A minibinder for the TsaE surface, edit by edit

The surface in question is an exposed strand, with its flanking loops and helices, on the bacterial tRNA threonylcarbamoyladenosine biosynthesis protein TsaE. A 78-residue minibinder lays its own second strand alongside it. All structures and binding effects here come from computation, not laboratory measurement.

Target sequence: MPPVILRSNSPGETRRIGASLGRHAEYGDVLLLCGDLGAGKTCLTQGIARGLGIEGYVRSPTFVLVSIHRGRLALYHIDIYRLENLAEVLDLGLEEYLEGDGVSVIEWADKALEAFPQSCLLVTMVVDGEKERLIRLEPLGERYERLVTQVHEELSKSTSPSGRN

Starting binder: MRLVRIYRLEYSISVKGREYVFQYPASEPFSYEEFLRDGFAEMERVFARFVRKAGGAPVELRWRVTVELVDVEELERQ

Modelled complex:
């Protein structure tokens, strides 16, 4: 399945895309978030948390390695920004979260892609203007093709009611 | 305004000159007792893993529990 590219024109739209991901997530899902600082990875994660029914999600500082949230599924929010190299990532035993009963969302995953499962959703966020972002959903594996299809269909359906000029 | 009570366990583990920080937040309908039990169980599991890997090097565990009322409508506006 080819990647799906979504355009977001605001933080609210980014959170809406995240919420669709959260609503359709299944336990064991691994989402790898890639993109530069300020590209919206944390905003997307806030949306995912909302889609999982997690109330009052507060943005974690980049120095927090793992934050575990309870919702419809557990959300394992992992941020490897402060880790120095692949060897350090491999040594931390993060597979416990990836194999757990929840959804793992890894920010800065491109720093150590080899540490994470080959079957995953790869999410690339790119700044495309002052408030505009491109969000590329690349499903790696049949499970993630279903997830992306569900999200894309849900988001396409909801654009009809907006009626915006 | 809609206020939600958030319980948060934050802990850090320091070993061999590196510090690793973890968070375990929970909110209603989860009770404070469930939060403490589940959060401390997770923290103890992670700490034990670091101790096993330390090979006798000192491992420091620090933790803090906070309870906070958060306006979730305000968070959605940010």
């Amino acid at each position: 399945m080819p990647p799906v590219i979504l355009r977001s024109n605001s933080p609210g739209e980014t959170r809406r895309i995240g919420a669709s991901l959260g609503r359709h997530a299944e336990y064991g899902d691994v989402l790898l978030l890639c993109g530069d600082l300020g590209a919206g990875k944390t905003c997307l994660t806030q949306g995912i948390a909302r889609g999982l029914g997690i109330e009052g999600y507060v943005r974690s500082p980049t120095f927090v390695l793992v934050s575990i949230h309870r919702g419809r599924l557990a959300l394992y929010h992992i941020d490897i920004y402060r880790l120095e190299n692949l060897a350090e990532v491999l040594d931390l035993g993060l597979e416990e979260y990836l194999e757990g009963d929840g959804v793992s969302v890894i920010e800065w995953a491109d720093k150590a892609l080899e540490a994470f499962p080959q079957s995953c959703l790869l999410v690339t966020m790119v700044v495309d203007g002052e408030k505009e972002r491109l969000i590329r959903l690349e499903p790696l594996g049949e499970r993630y093709e279903r997830l992306v299809t569900q999200v894309h269909e849900e988001l396409s359906k909801s654009t009809s009611p907006s009626g915006r000029n | 305004m809609r206020l939600v009570r958030i319980y948060r366990l934050e802990y850090s583990i320091s070993v061999k000159g590196r510090e690793y920080v973890f968070q375990y937040p929970a909110s209603e309908p989860f009770s404070y007792e469930e939060f403490l039990r589940d959060g401390f169980a997770e923290m103890e599991r992670v700490f034990a893993r670091f101790v096993r890997k330390a090979g006798g090097a000192p491992v420091e565990l620090r933790w803090r529990v906070t309870v906070e009322l958060v306006d979730v409508e305000e968070l959605e506006r940010q």

Each candidate edits the running best, initially this starting binder, and is compared with it.

Do glutamate 34 to glutamine and arginine 49 to asparagine make a weaker binder? Prediction: yes, weaker. On the binder's first helix, Arg49 forms a salt bridge with target Glu96 and a hydrogen bond to the Leu92 backbone. Short, neutral asparagine loses both. That seems the likelier cause, since binder Glu34 only grazes target Arg70.

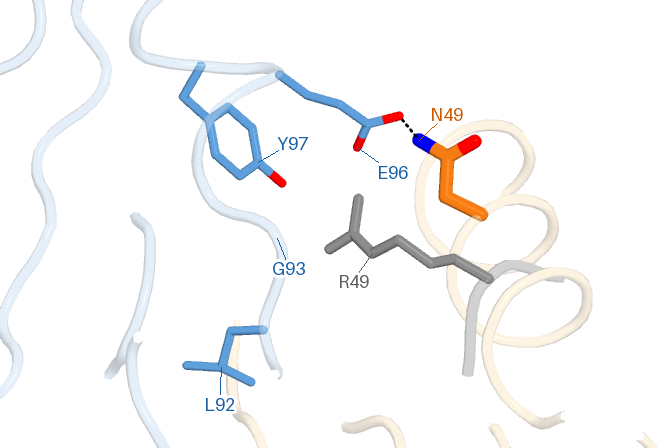
Arginine 49 to asparagine near target Leu92 and Glu96, with the old side chain gray, the new orange and target residues blue. These views use one predicted model apiece and draw its polar contacts as dashes; the discussion ignores those that don't recur across predictions.

Up, down or flat: where does binding go with glutamine 23 to methionine and glutamate 34 to tyrosine? Prediction: down. On the binder's pairing strand, Met23 keeps the backbone bonds to target Val66 and Ile68 but trades contact with Val64 for Ser60. Binder Tyr34 finds no lasting partner. Neither edit can be singled out.

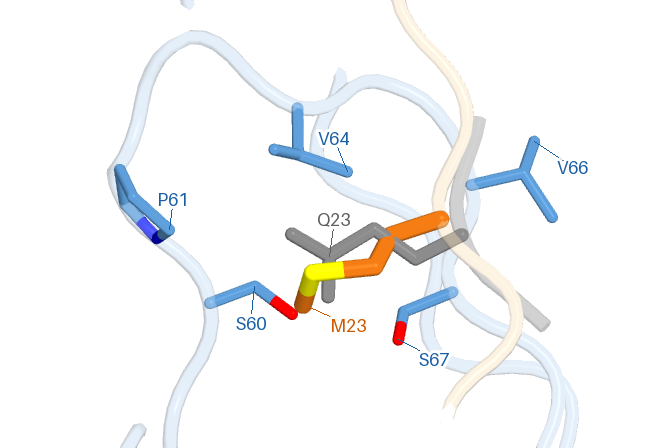
Glutamine 23 to methionine, with target Ser60, Val64 and Ser67.

Is valine 21 to proline with glutamate 42 to glutamine an upgrade? Prediction: no, a large downgrade. Binder Pro21 keeps a backbone bond to target Leu65 but leaves Val64, while binder Arg18 and Tyr20 lose target Glu84 and Leu83 respectively. Gln42, on the first helix, still touches target Ile68. Proline's rigid ring may distort the pairing strand.

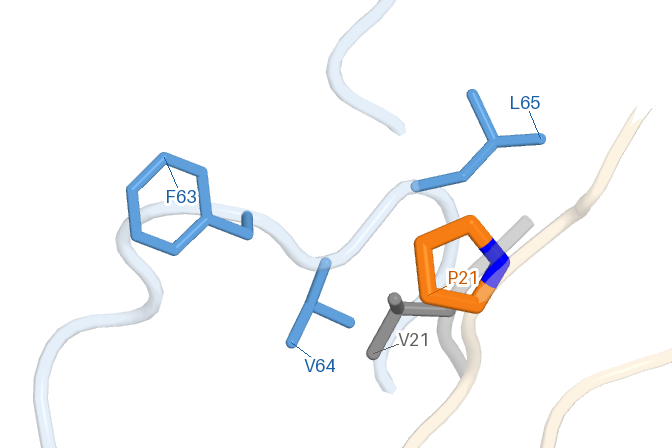
Valine 21 to proline, with target Phe63, Val64 and Leu65.

Verdict on lysine 53 to serine? Prediction: neutral. The binder's first helix loses a hydrogen bond to the backbone of target Asp91, which apparently contributes little.

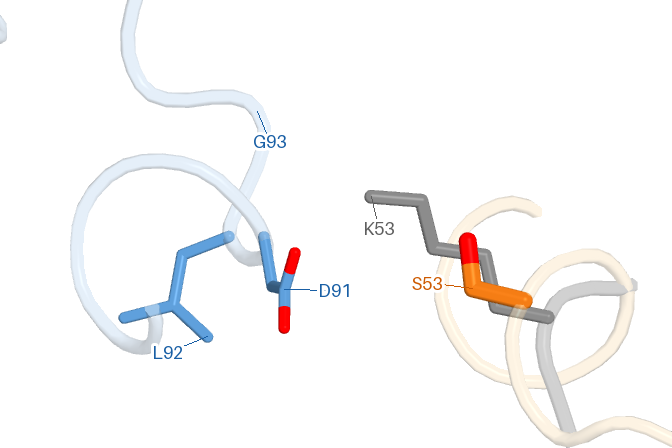
Lysine 53 to serine, near target Asp91.

Would tyrosine 20 to histidine and arginine 49 to leucine weaken binding? Prediction: yes, greatly. Binder Tyr20 nestles among target Leu65, Leu83 and Leu92 and hydrogen-bonds to Glu88; the smaller histidine retains only Leu92. Binder Leu49 cannot make arginine's polar links to Glu96 and Leu92. Both losses plausibly matter.

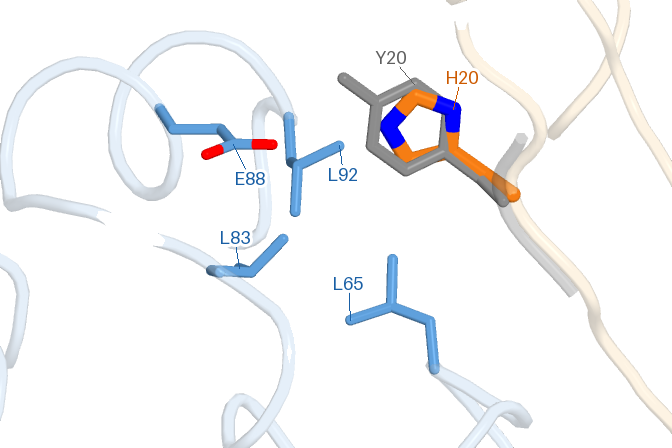
Tyrosine 20 to histidine, with target Leu65, Leu83, Glu88 and Leu92.

Does arginine 2 to tyrosine send binding up, down or nowhere? Prediction: down. Near the binder's N-terminus, a salt bridge to target Glu55 disappears, and binder Ile6 and Leu75 lose touch with target Gly56. The charge pair probably holds this edge in place.

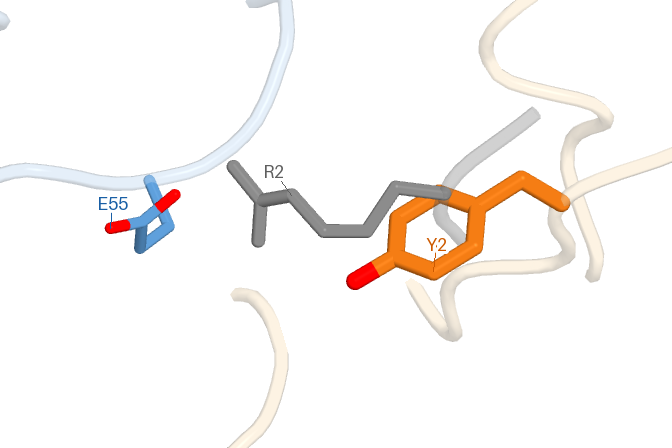
Arginine 2 to tyrosine, near target Glu55.

Are arginine 18 to histidine and glutamine 23 to tyrosine an upgrade? Prediction: no, a steep downgrade. Beforehand, binder Arg18 bridges to target Glu84 and Glu88, and Gln23 pairs with the target strand. Afterwards the binder cannot be placed reliably, so its contacts are unknown. Lost charge pairing is only one possible cause.

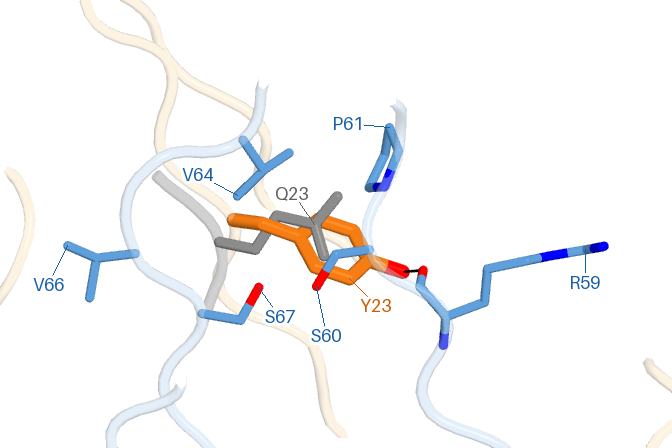
Glutamine 23 to tyrosine, with target Ser60, Val64, Val66 and Ser67.

What is the verdict on valine 72 to leucine? Prediction: neutral. On the binder's second helix, valine skims target Glu55 and Gly56. The longer leucine rests against Glu55, a charged partner that probably offers it little.

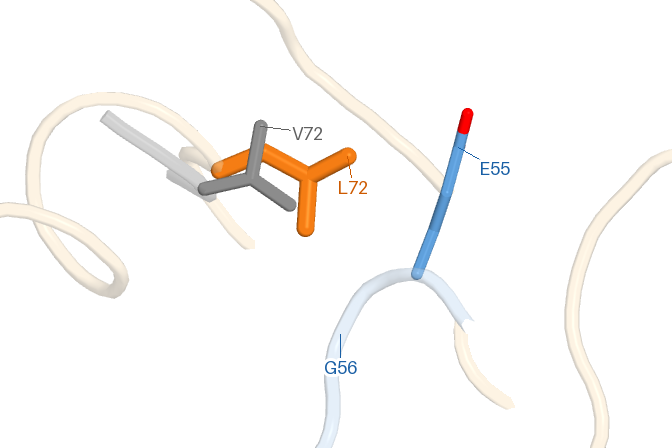
Valine 72 to leucine, beside target Glu55 and Gly56.

Is the binder weaker with tyrosine 24 to methionine and glutamate 42 to leucine? Prediction: yes, far weaker. Binder Met24 still meets target Ile68 and Arg70, and Leu42 still meets Ile68, so the contacts hardly explain it. Perhaps a flexible chain substitutes poorly for a flat ring.

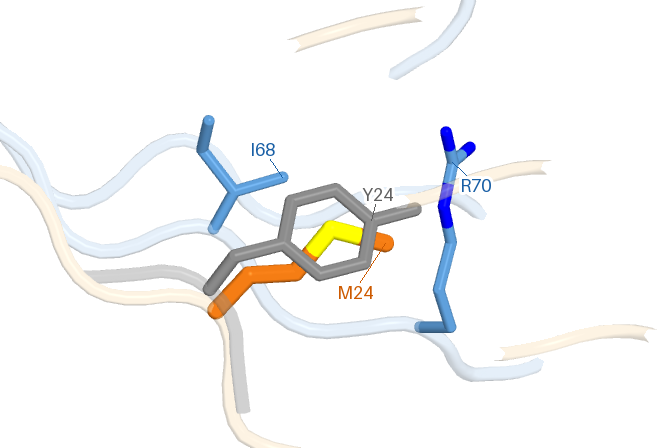
Tyrosine 24 to methionine, with target Ile68 and Arg70.

Up, down or flat for proline 25 to tyrosine? Prediction: up. Binder Pro25 simply leans on target His69. Tyrosine keeps that contact, hydrogen-bonds to the Gly56 backbone, and extends the strand pairing to Ile68 and Arg70. The backbone NH that proline lacks probably helps. This candidate becomes the running best.

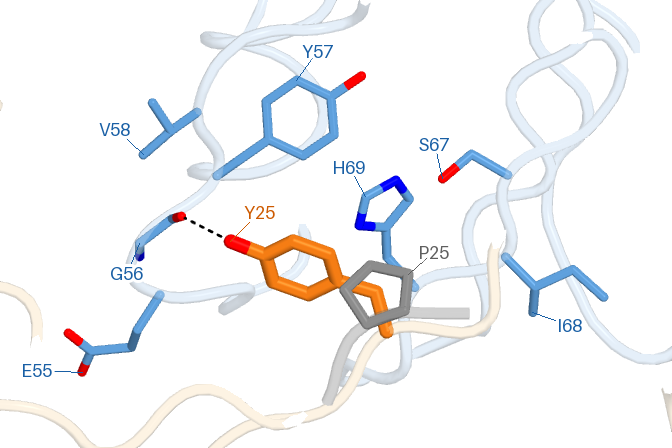
Proline 25 to tyrosine, with target Gly56, Ile68 and His69.

Is tyrosine 25 to valine with glutamate 42 to tryptophan an upgrade? Prediction: yes, an upgrade. Binder Val25 drops the bond to target Gly56 but preserves the extended pairing. Where Glu42 touches only target Ile68, Trp42 spreads over Val66, Ile68 and Tyr97 and hydrogen-bonds to Tyr97. Covering this hydrophobic patch may explain the gain, though valine also favors strands. Binder Arg49 loses its salt bridge to target Glu96, and Tyr20 its contact with Leu92. Both edits enter the running best.

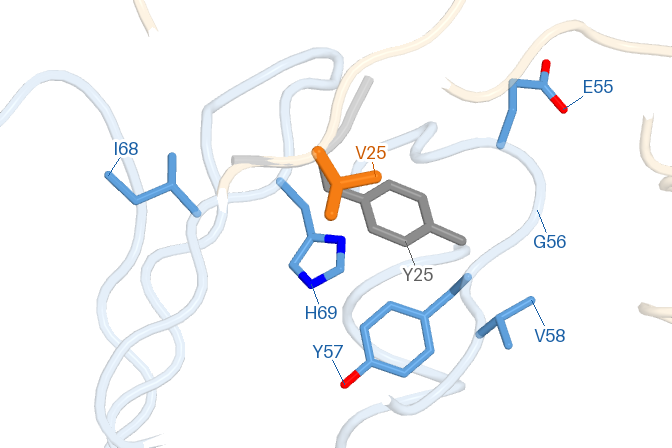
Tyrosine 25 to valine, with target Gly56, Ile68 and His69.

Your verdict on glutamine 23 to glutamate and tyrosine 24 to glutamate? Prediction: detrimental. Binder Glu23 keeps glutamine's hydrogen bonds, but Glu24 loses target Arg70 despite their opposite charges, and Trp42 slips off target Val66. The missing ring is a suspect, as is the added negative charge.

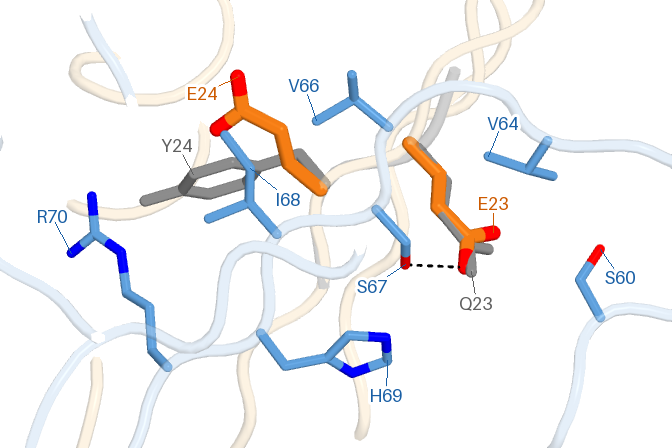
Glutamine 23 to glutamate and tyrosine 24 to glutamate, along target Ser67, Ile68 and Arg70.

Might leucine 75 to methionine weaken binding? Prediction: not weaker, just equivalent. From the binder's second helix, either hydrophobic side chain reaches target Gly56 and Val58.

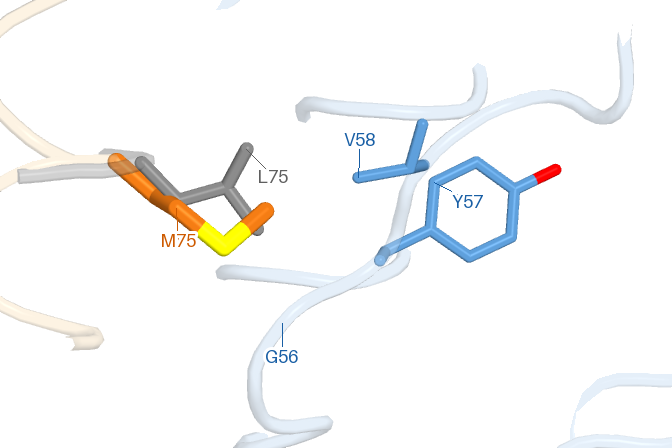
Leucine 75 to methionine, with target Gly56 and Val58.

Does binding rise, fall or stay flat with serine 27 to glutamate and leucine 75 to isoleucine? Prediction: flat. Binder Ser27, on the pairing strand, only brushes target Glu55. Glutamate reaches Ile54 and hydrogen-bonds to the Glu55 and Gly56 backbone, while binder Ile75 keeps leucine's partners. The cost of neighboring negative charges may offset the new bonds.

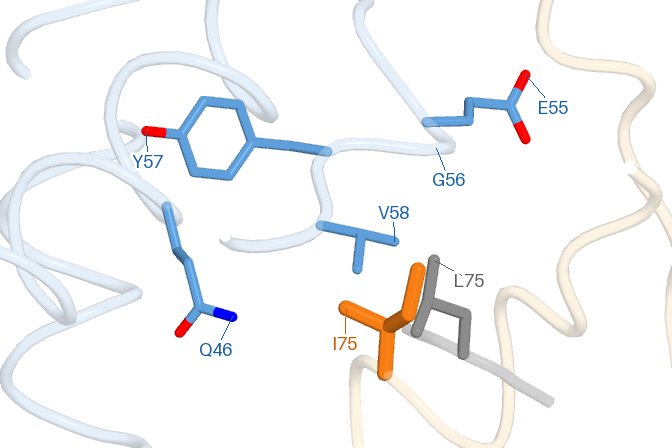
Leucine 75 to isoleucine, with target Gly56 and Val58.

Is glutamine 23 to histidine an upgrade? Prediction: no, more of a sidegrade. Binder His23 gives up a hydrogen bond to target Ser67 and picks up contact with Val64. The backbone pairing survives, which may be what counts.

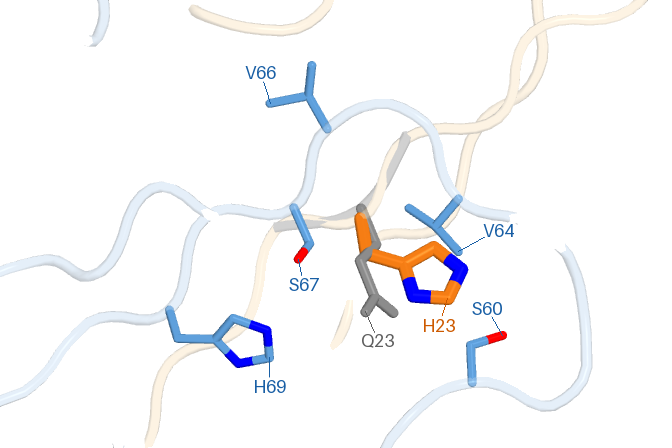
Glutamine 23 to histidine, with target Val64, Val66 and Ser67.

Verdict on valine 21 to phenylalanine? Prediction: neutral. The binder keeps its contact with target Val64 and its backbone bond to Leu65. The ring also reaches Phe63, to no evident benefit.

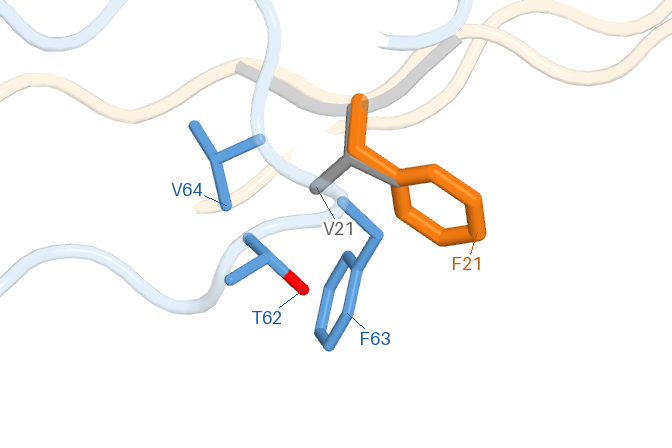
Valine 21 to phenylalanine, near target Phe63 and Val64.

Does valine 21 to leucine give a weaker binder? Prediction: no, about equal. Leucine, similarly hydrophobic, reproduces valine's contacts with target Val64 and Leu65.

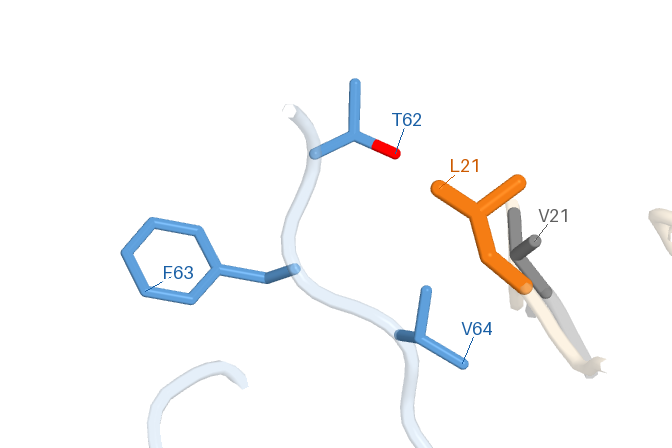
Valine 21 to leucine, near target Phe63 and Val64.

Up, down or flat for valine 21 to alanine? Prediction: flat. Alanine no longer reaches target Val64 but keeps the backbone bond to Leu65. With small and large side chains tolerated, this binder position seems to contribute mainly its backbone, which proline would constrain.

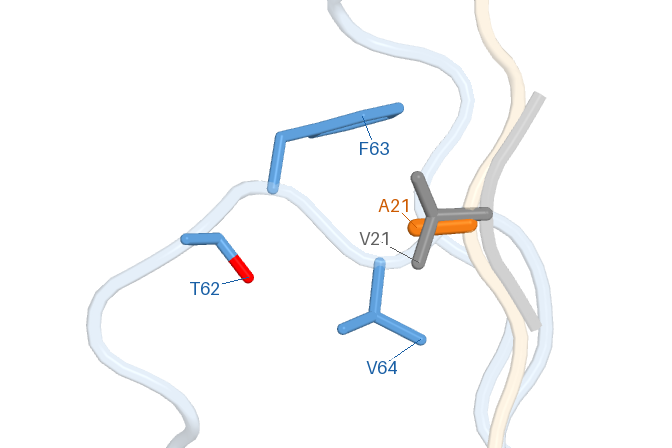
Valine 21 to alanine, near target Phe63 and Val64.

The overall best carries proline 25 to valine and glutamate 42 to tryptophan. It is predicted to bind far better than the starting binder, with a confidently modelled interface.

Final binder: MRLVRIYRLEYSISVKGREYVFQYVASEPFSYEEFLRDGFAWMERVFARFVRKAGGAPVELRWRVTVELVDVEELERQ

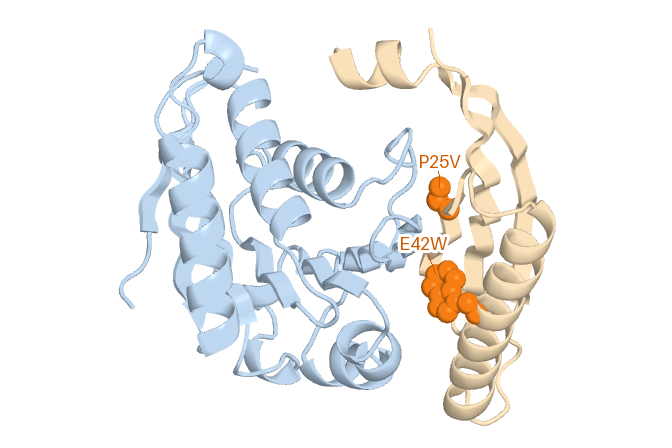
The final complex, with the target pale blue, the binder pale orange and side chains that differ from the start as orange spheres.

So what does this target want? The predictions favor unbroken backbone pairing between binder positions 21 to 25 and target Leu65 to Arg70. Position 21 accepts hydrophobic side chains of varied size, 23 takes glutamine or histidine, and 25 does well with valine or tyrosine. Proline is best kept out of this stretch.

Around that strand, they favor aromatic rings: binder Tyr20 at target Leu65, Leu83 and Glu88, Tyr24 at Ile68 and Arg70, and Trp42 at Val66, Ile68 and Tyr97. The evidence for each comes from paired edits, so their separate shares are uncertain.

At the rim, they favor binder Arg2 opposite target Glu55 and, more tentatively, Arg18 opposite Glu88 and Arg49 near Leu92. Leucine, methionine or isoleucine serves at binder position 75, while 53 and 72 tolerate the edits tried. Avoid stripping away those rings and arginines, or placing glutamates at both 23 and 24, and do not expect an extra contact alone to improve predicted binding.